User: An arginine on a loop of my target, single-stranded DNA-binding protein from Thermoprotei, faces aspartates on an antibody Fv. How does the starting interface fit together?

Target: MGKEVKIKDLKPGMDNITVKVRVLEASKPKVIQTRKGSRVISEALVGDETGRTRMTLWGRKAGSIKAGEVIRLKKAFVTAFRGVAQLNIGKQGEIVRLDDSEVVASNKIPENSPKAETSRRPYKRMPFKKFGGKGGRRE

Starting Fv: VH: QVQLQQSGAELARPGASVKLSCKATGYTFTNYAMQWVKQRPGQGMEWIGAIDTYDGIIRYTQKFKGKATLTADKSSSTAFMQLRSLASEDSAVYYCARGGEHVFPTTIYYWGQGTTLTVSS VL: QAVVTQESALTTSPGETVTLTCRSSTGAVTTLNYANWVQEKPDHLFTGLIGGTSNRMPGVPARFSGSLIGDKAALTITGAQTEDEAIYFCALNYDKIWVFGGGTKLTVL

Computed backbone of the complex, before any changes:
């Protein structure tokens, strides 16, 4: 059971977190190609009173949410995408519908997204590795 | 508050070039494409093109390829449009407009105040 | 290139419902054209109202709605108000290229 985190505080590498958000936009499922083969995903834009960001829904989660819904994500994880910290929900995650009043109205959700932090890891260089690292391995 | 602040009016001679700017505030600049639109009296509104503000990839309407050059500066959150080889038909009001989030590119929501360009001999 | 056609002018009265339409020269307008509606008020004040056919933008009054009606995109103003007097443009997307209609001047008397 992870700590509840606000959108502004998301950082790449976070795992097993809980986030409460309103869905601003949601896509239909699509198939993508990864290192480990085909995967089904959908994409969403979600937010709270502190900001908004992109979310990828993996596998059976794909297509499971609609714009306007208020949800709690459990066991979510965070990756970097185009300089922004984005949310992911996969096989181990859970989506719980909440009452509409639990998150501010869409017009009160800031247009800012959490920037992906530059790694400040001291003096240890990771070898270059090509993985489908933008959330593709949480299933 | 999302705001798009455009540069001031321009007066130019035929054959010159001009560079118009659009300063964005109130949102994460690199999340949204910046679009450009031309408005002339009697000619309506023409979409010029859009720039992906993260990677600099540009899409133009064919009419404006070679005429317009779109750029963006992430550090200043500013988009630019250069118009070259100016002629009288380039006299118009030019708008920047924020597109949809890159994954959801289906909207033209927020508009700048416009920059009037007058080309006269 | 596609031509997008709108009524040149419409007149309504406060409290009435008025519908503006947006036709494509290439055939029926579908959700894949992502119809957008933009309001222009005096001194070139542009505001996005509707995107993706029917999605109302934040802060836009509920009296504005977007839909597909027959072969056209439509903007409906339910209970028009005097401040709704403006020029309304539609824009249709064709394979990532936007084309604007000529605009509809709405008069509210």
């Amino acid at each position: 059971m992870g700590k509840e985190v606000k959108i502004k505080d998301l950082k790449p590498g976070m795992d097993n977190i809980t986030v409460k958000v309103r869905v601003l936009e949601a896509s239909k499922p699509k198939v993508i190609q990864t290192r480990k083969g085909s995967r089904v995903i959908s994409e969403a834009l979600v937010g709270d009173e502190t900001g908004r960001t992109r979310m990828t829904l993996w596998g059976r989660k794909a297509g499971s949410i609609k714009a306007g819904e208020v949800i709690r994500l459990k066991k979510a994880f965070v990756t970097a995408f185009r300089g922004v910290a984005q949310l992911n929900i996969g096989k181990q995650g859970e989506i719980v519908r909440l009452d509409d009043s639990e998150v501010v109205a869409s017009n009160k959700i800031p247009e800012n997204s959490p920037k992906a932090e530059t790694s400040r890891r001291p003096y240890k260089r990771m070898p270059f590795k090509k993985f489908g690292g933008k959330g593709g391995r949480r299933e | 508050q999302v705001q798009l602040q455009q540069s001031g009016a321009e007066l130019a001679r035929p054959g010159a070039s001009v560079k118009l700017s659009c300063k964005a505030t109130g949102y994460t600049f690199t999340n949204y494409a910046m679009q450009w639109v031309k408005q002339r009296p009697g000619q309506g509104m023409e979409w010029i093109g859009a720039i992906d503000t993260y990677d600099g990839i540009i899409r133009y309407t064919q009419k404006f390829k070679g005429k317009a050059t779109l750029t963006a500066d992430k550090s200043s959150s500013t988009a630019f449009m250069q118009l070259r080889s100016l002629a009288s038909e380039d006299s118009a009001v030019y708008y920047c407009a924020r597109g949809g989030e890159h994954v959801f590119p289906t909207t033209i929501y927020y508009w700048g105040q416009g920059t009037t360009l007058t080309v006269s001999s | 290139q596609a031509v997008v056609t709108q009524e040149s002018a419409l007149t309504t009265s406060p409290g009435e419902t008025v519908t503006l339409t947006c036709r494509s020269s290439t055939g029926a307008v579908t959700t894949l054209n992502y119809a957008n509606w933009v309001q222009e008020k005096p001194d070139h004040l542009f505001t996005g109202l509707i995107g993706g056919t029917s999605n109302r933008m934040p802060g836009v009054p509920a009296r504005f709605s977007g839909s597909l009606i027959g072969d056209k995109a439509a903007l409906t103003i339910t209970g028009a108000q005097t401040e709704d007097e403006a020029i309304y443009f539609c824009a249709l997307n064709y394979d990532k290229i936007w084309v604007f209609g000529g605009g509809t001047k709405l008069t509210v008397l």

Advisor: That arginine is target R82, with each chain numbered sequentially rather than by an antibody scheme. It forms salt bridges with heavy D52 and D55 and lies against heavy Y54 and H102. Target E111, also on a loop, pairs with heavy R98, while heavy F104 rests on the target's strands. All structures and outcomes here are predictions, with no binding measurements behind them.

User: What does heavy Y27R + T28H + F104N do?

Advisor: Computed binding goes down sharply. In CDR-H1, Y27 lies against target E111 and T28 hydrogen-bonds to the target's S113 backbone; in CDR-H3, F104 covers target E25, A26, S27, E43 and A44. The new design has no reliable pose, and no single swap can be blamed.

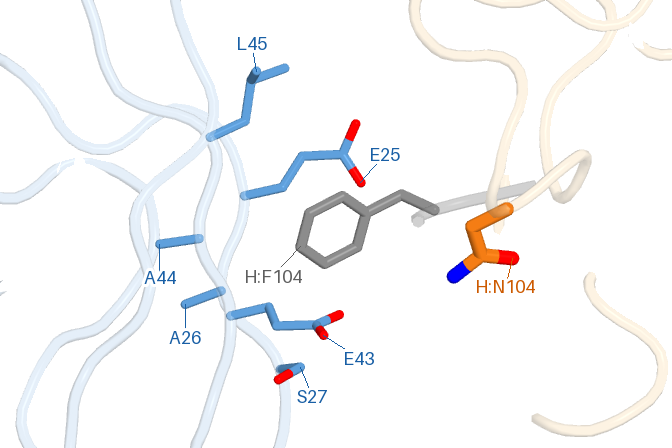
Heavy F104N, overlaid on the earlier pose, with the old side chain gray, the new one orange and target residues, including E25 and E43, blue. Here and below, any dashes link polar atoms that lie close in one sampled model; a bond that most other predictions lack is treated as absent in the text.

User: And heavy Y54R alone?

Advisor: Predicted affinity is far lower. The CDR-H2 tyrosine rests against target R82, so an arginine there plausibly brings like charges together. Its own contacts are too uncertain to describe.

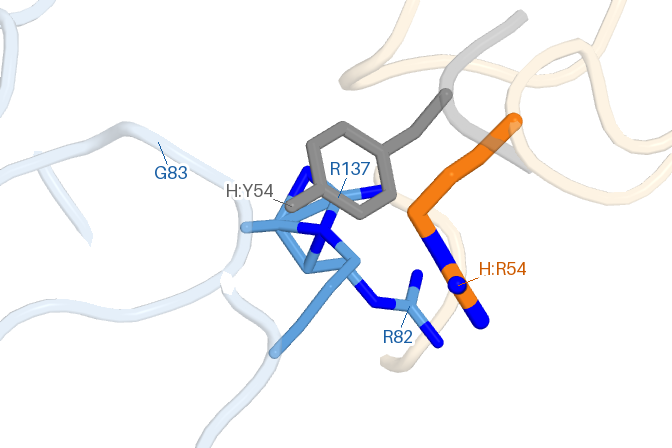
Heavy Y54R with target R82, G83 and R137.

User: How about heavy R98H?

Advisor: It is predicted to be severely damaging. CDR-H3 gives up the arginine that pairs with target E111, and no dependable pose remains. Histidine, shorter and mostly neutral, probably cannot replace that salt bridge.

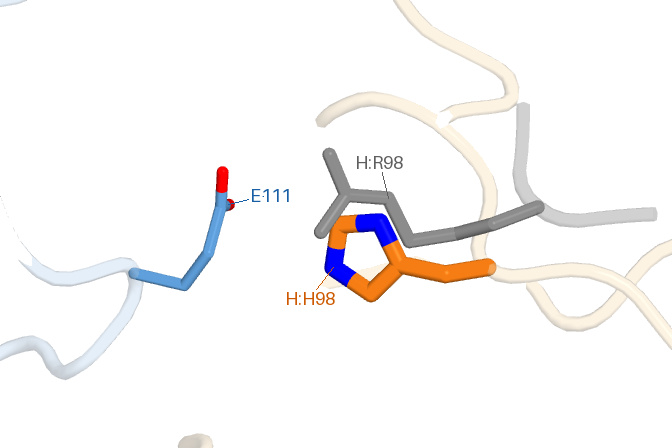
Heavy R98H with target E111.

User: What happens with heavy T28H + Y32R + F104Y?

Advisor: This design is far inferior by the score. It replaces CDR-H1 residues that hydrogen-bond to target S113 and E111, and adds a hydroxyl to the ring covering the strands. Where the new side chains settle is unclear.

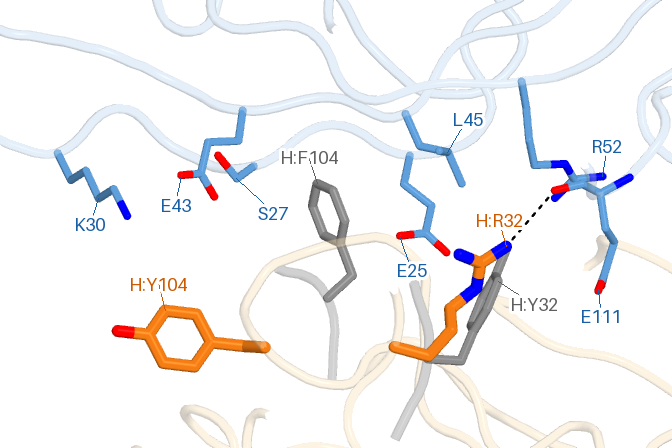
Heavy F104Y + Y32R with target residues including E25, E43 and E111.

User: And heavy G26R + Y54D + F104R?

Advisor: The combination is computed to be strongly unfavorable. Heavy G26 in CDR-H1 only grazes target E111 and N112, but the other swaps remove rings from target R82 and the strands. Aspartate might seem to suit R82, but without a trustworthy pose or a separate test, its effect is unknown.

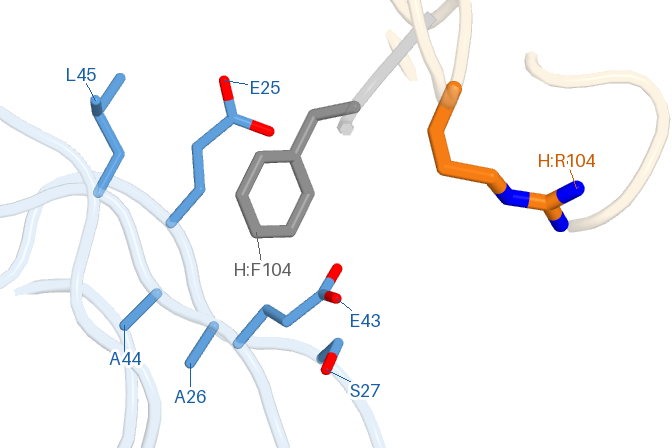
Heavy F104R, overlaid on the earlier pose, with target E25 to S27 and E43 to L45.

User: What about heavy G26S + T28V + D52E?

Advisor: Computed binding falls steeply, leaving no convincing pose. Valine lacks threonine's hydrogen-bonding hydroxyl, glutamate lengthens a CDR-H2 partner of target R82, and serine restricts the backbone more than glycine does. Any of these could matter.

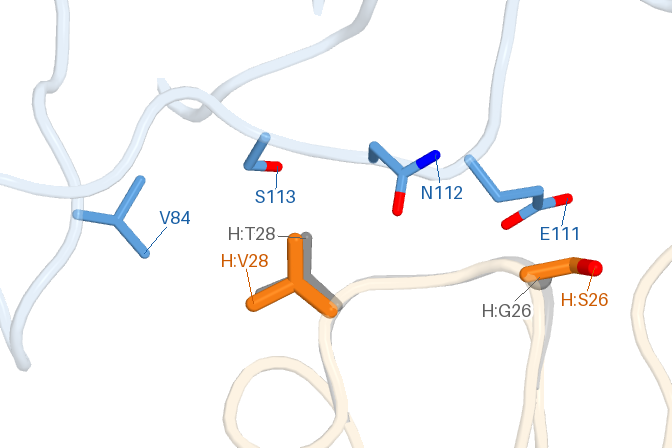
Heavy T28V + G26S, overlaid on the earlier pose, with target V84 and E111 to S113.

User: How does heavy F104W fare?

Advisor: Predicted affinity is much lower, so the start remains the best design so far. The variant cannot be placed reliably. Perhaps the surface around target A26 and A44 fits phenylalanine but not the bulkier indole.

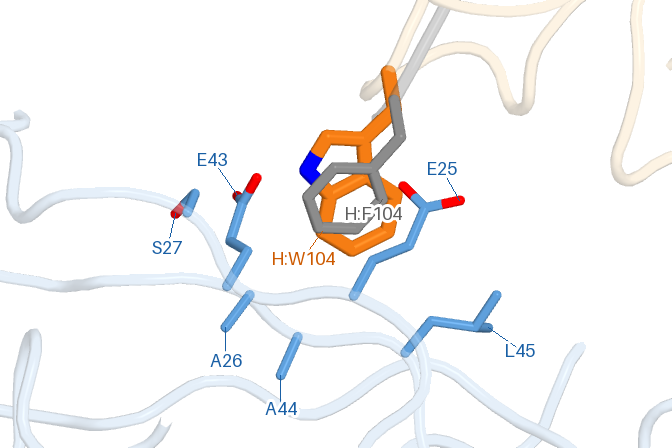
Heavy F104W with target E25 to S27 and E43 to L45.

User: What does light L32F + M57R do?

Advisor: It is computed to be strongly favorable and becomes the best design so far. Neither old residue touches the target consistently. Now F32 in CDR-L1 lies against target S27 and K28, while R57 in CDR-L2 brushes target N107. The pose shifts: light Y34 gains a hydrogen bond to the target's A26 backbone, and heavy T28 and N31 lose theirs to target S113. The ring may reach surface that leucine misses, though the swaps are not tested separately.

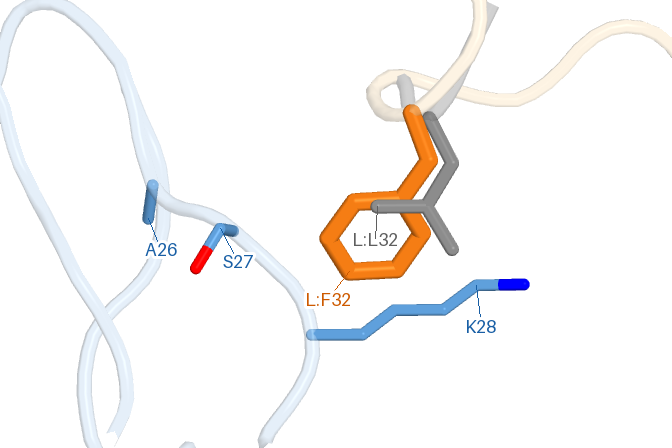
Light L32F with target A26, S27 and K28, the old binder overlaid on the new pose.

User: Building on that, what about heavy F104H + light F32D?

Advisor: That pair is predicted to be highly damaging. Light D32 forms a salt bridge with target K28 but leaves S27, and heavy H104 no longer covers target A26 or S27. Light Y34 also loses its hydrogen bond. A new charge pair apparently cannot make up for the lost packing.

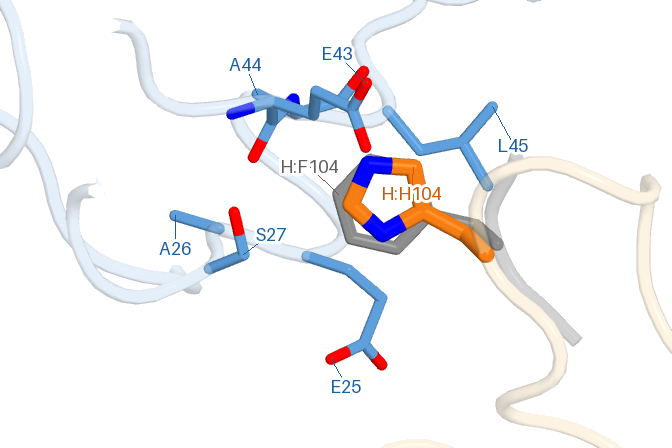
Heavy F104H with target E25 to S27 and E43 to L45.

User: And light F32I + Y34F?

Advisor: Computed binding goes down a long way. Both CDR-L1 positions lose steady contact: isoleucine leaves target S27 and K28, and phenylalanine has no hydroxyl for the target's A26 backbone. The Fv shifts and regains some starting CDR-H1 contacts, suggesting that CDR-L1 helps hold the newer pose.

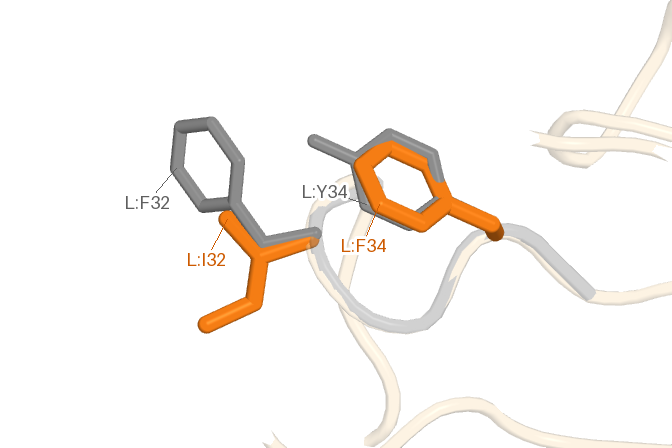
Light F32I + Y34F, the old binder overlaid on the new pose, with no target residue near enough to draw.

User: What comes of heavy Y54W + heavy Y109R + light P58T?

Advisor: The design is inferior by the score. Heavy W54 still meets target R82, and R109 in CDR-H3 turns a glancing contact with target E111 into a salt bridge. In CDR-L2, T58 trades proline's packing on E111 for a hydrogen bond to the target's I109 backbone. Heavy Y32 loses its bond to the E111 backbone. These mixed changes do not clearly explain the decline.

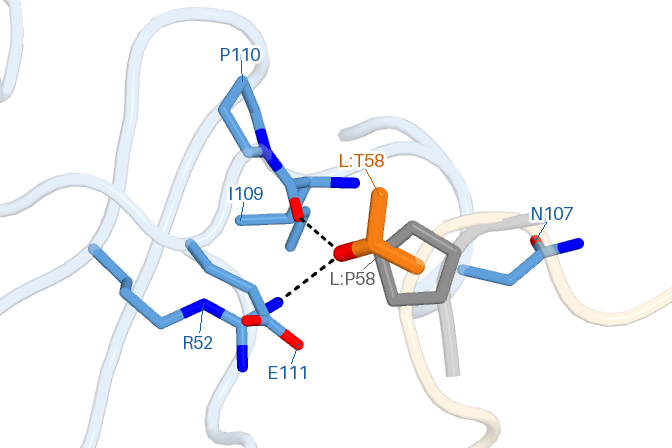
Light P58T with target residues including N107, I109 and E111.

User: How about heavy Y110D + light F32S?

Advisor: Predicted affinity is lower. Y110 in CDR-H3 both hydrogen-bonds to and leans on target E111, and light F32 covers target S27 and K28. Neither smaller replacement keeps steady contact, and the pose shifts. Lost aromatic surface is a likely cause, and E111 may also repel the aspartate.

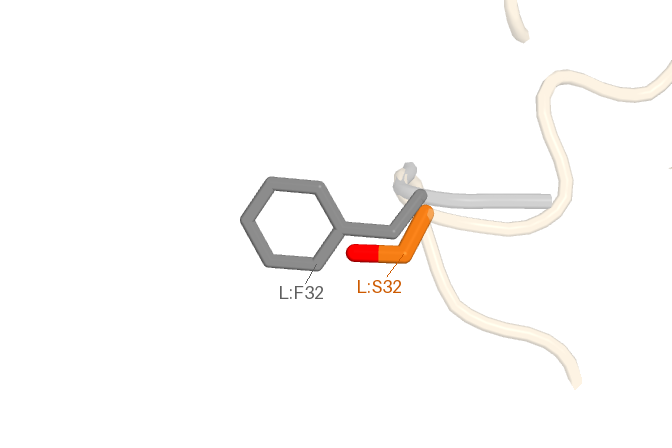
Light F32S, the old binder overlaid on the new pose, with no target residue within drawing range.

User: What about heavy E101F + V103T + T107S?

Advisor: These CDR-H3 swaps are predicted to be advantageous together, and all carry forward. Where heavy E101 hydrogen-bonds to target S113, F101 nestles against target L45, V84 and S113. Heavy T103 only skims target E43 and R54, which valine packs against, and heavy position 107 makes no steady contact either way. Heavy F104 gains target R54 while leaving E25 and A26. Covering the nonpolar L45 and V84 plausibly helps, but that swap is not isolated.

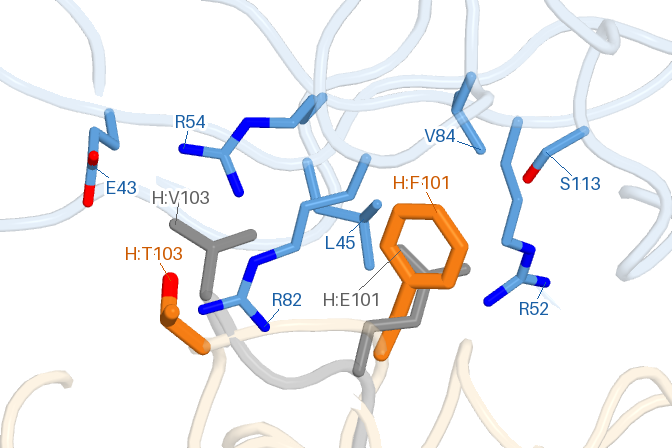
Heavy E101F + V103T with target residues including L45, R54, V84 and S113.

User: And heavy F101E + light F32L + light R57N?

Advisor: Computed binding goes down. Heavy E101 keeps target L45 but not V84 or S113, both light positions lose contact, and the pose moves. This fits a role for both phenylalanines without separating them from light R57.

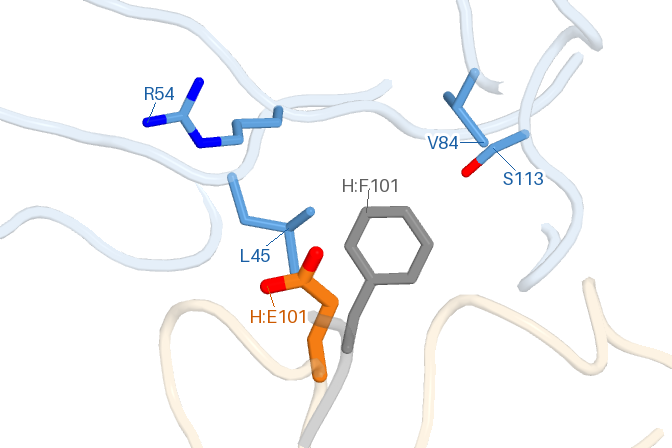
Heavy F101E with target L45, R54, V84 and S113.

User: What does heavy H102F + heavy T103F + light N55S do?

Advisor: It is computed to be unfavorable. Heavy F102 keeps histidine's contacts with target F81, R82 and V84 and adds R54, but heavy F103 finds no steady partner. In CDR-L2, S55 retains the hydrogen bond to the target's L24 backbone while losing asparagine's bond to target E25 and its packing against L24 and S106. Those losses may outweigh the gain.

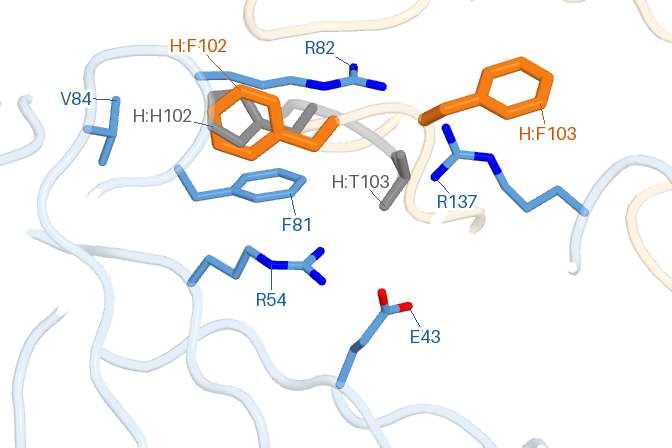
Heavy H102F + T103F with target residues including R54, F81, R82 and V84.

User: How does heavy T106P fare?

Advisor: The swap is predicted to be damaging. This CDR-H3 threonine touches target E25, whereas proline does not, and light N55 and R56 lose contacts with target S106. Proline's rigid backbone, which lacks an amide hydrogen, may suit this spot poorly.

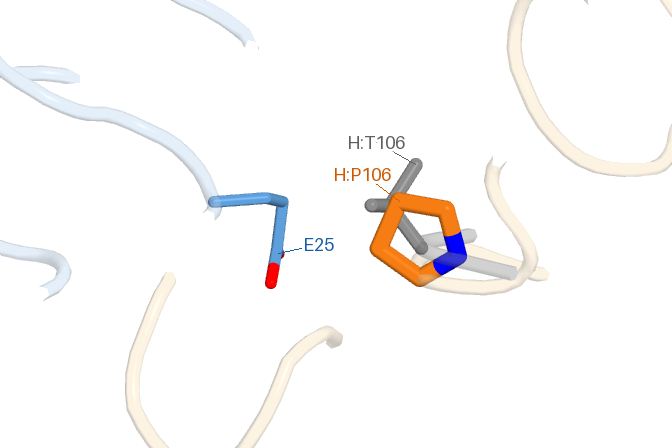
Heavy T106P with target E25.

User: And heavy T106G?

Advisor: Predicted affinity is higher, and the swap is kept. Glycine replaces threonine's packing with a hydrogen bond from its own backbone to target E25. Heavy F104 regains E25 and light Y34 bonds to the target's A26 backbone again, although light N55 loses its bond to E25. Glycine's small size and flexibility probably permit an approach that threonine and proline hinder.

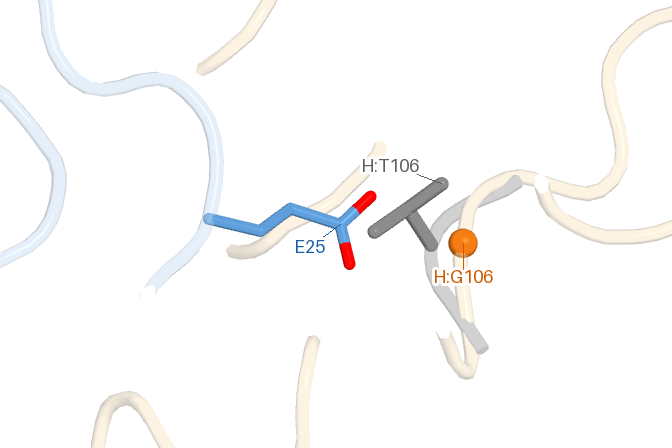
Heavy T106G with target E25.

User: Which design is best overall?

Advisor: The one carrying heavy E101F + V103T + T106G + T107S and light L32F + M57R. It is far superior to the start by the score, and its interface is predicted with confidence.

Final Fv: VH: QVQLQQSGAELARPGASVKLSCKATGYTFTNYAMQWVKQRPGQGMEWIGAIDTYDGIIRYTQKFKGKATLTADKSSSTAFMQLRSLASEDSAVYYCARGGFHTFPGSIYYWGQGTTLTVSS VL: QAVVTQESALTTSPGETVTLTCRSSTGAVTTFNYANWVQEKPDHLFTGLIGGTSNRRPGVPARFSGSLIGDKAALTITGAQTEDEAIYFCALNYDKIWVFGGGTKLTVL

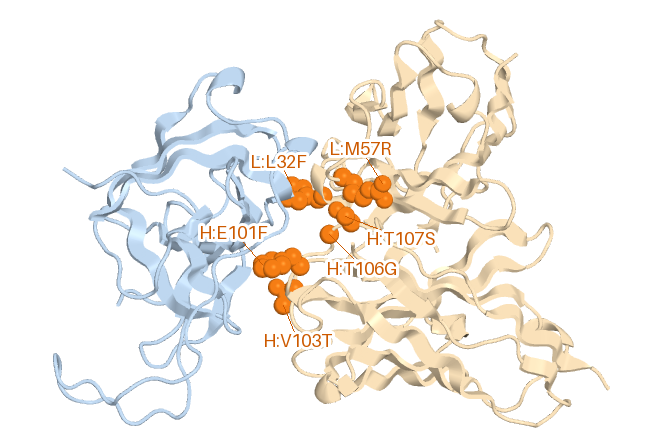
The final complex, with the target pale blue, the binder pale orange and side chains that differ from the start as orange spheres.

User: So what does this target want from a binder?

Advisor: The predictions favor opposite charges at the target's loops: heavy D52 and D55 for R82, with the ring of heavy Y54 alongside, and heavy R98 for E111. They also favor aromatic cover, with heavy F104 over target E25 and E43 to L45, heavy F101 on target L45 and V84, heavy H102 against target F81 and R82, and light F32 on target S27 and K28.

Hydrogen bonds complete the modelled interface. Light Y34 and N55 reach the target backbone at A26 and L24, light R56 and V60 engage the target helix at S106 and N107, and a glycine at heavy 106 offers its backbone to target E25.

The clearest things to avoid, from single swaps, are arginine at heavy 54, histidine at heavy 98, tryptophan at heavy 104 and proline at heavy 106. With less certainty, because the swaps come in groups, the predictions also argue against small, polar or aliphatic replacements for light F32, and against polar or charged ones for heavy F104.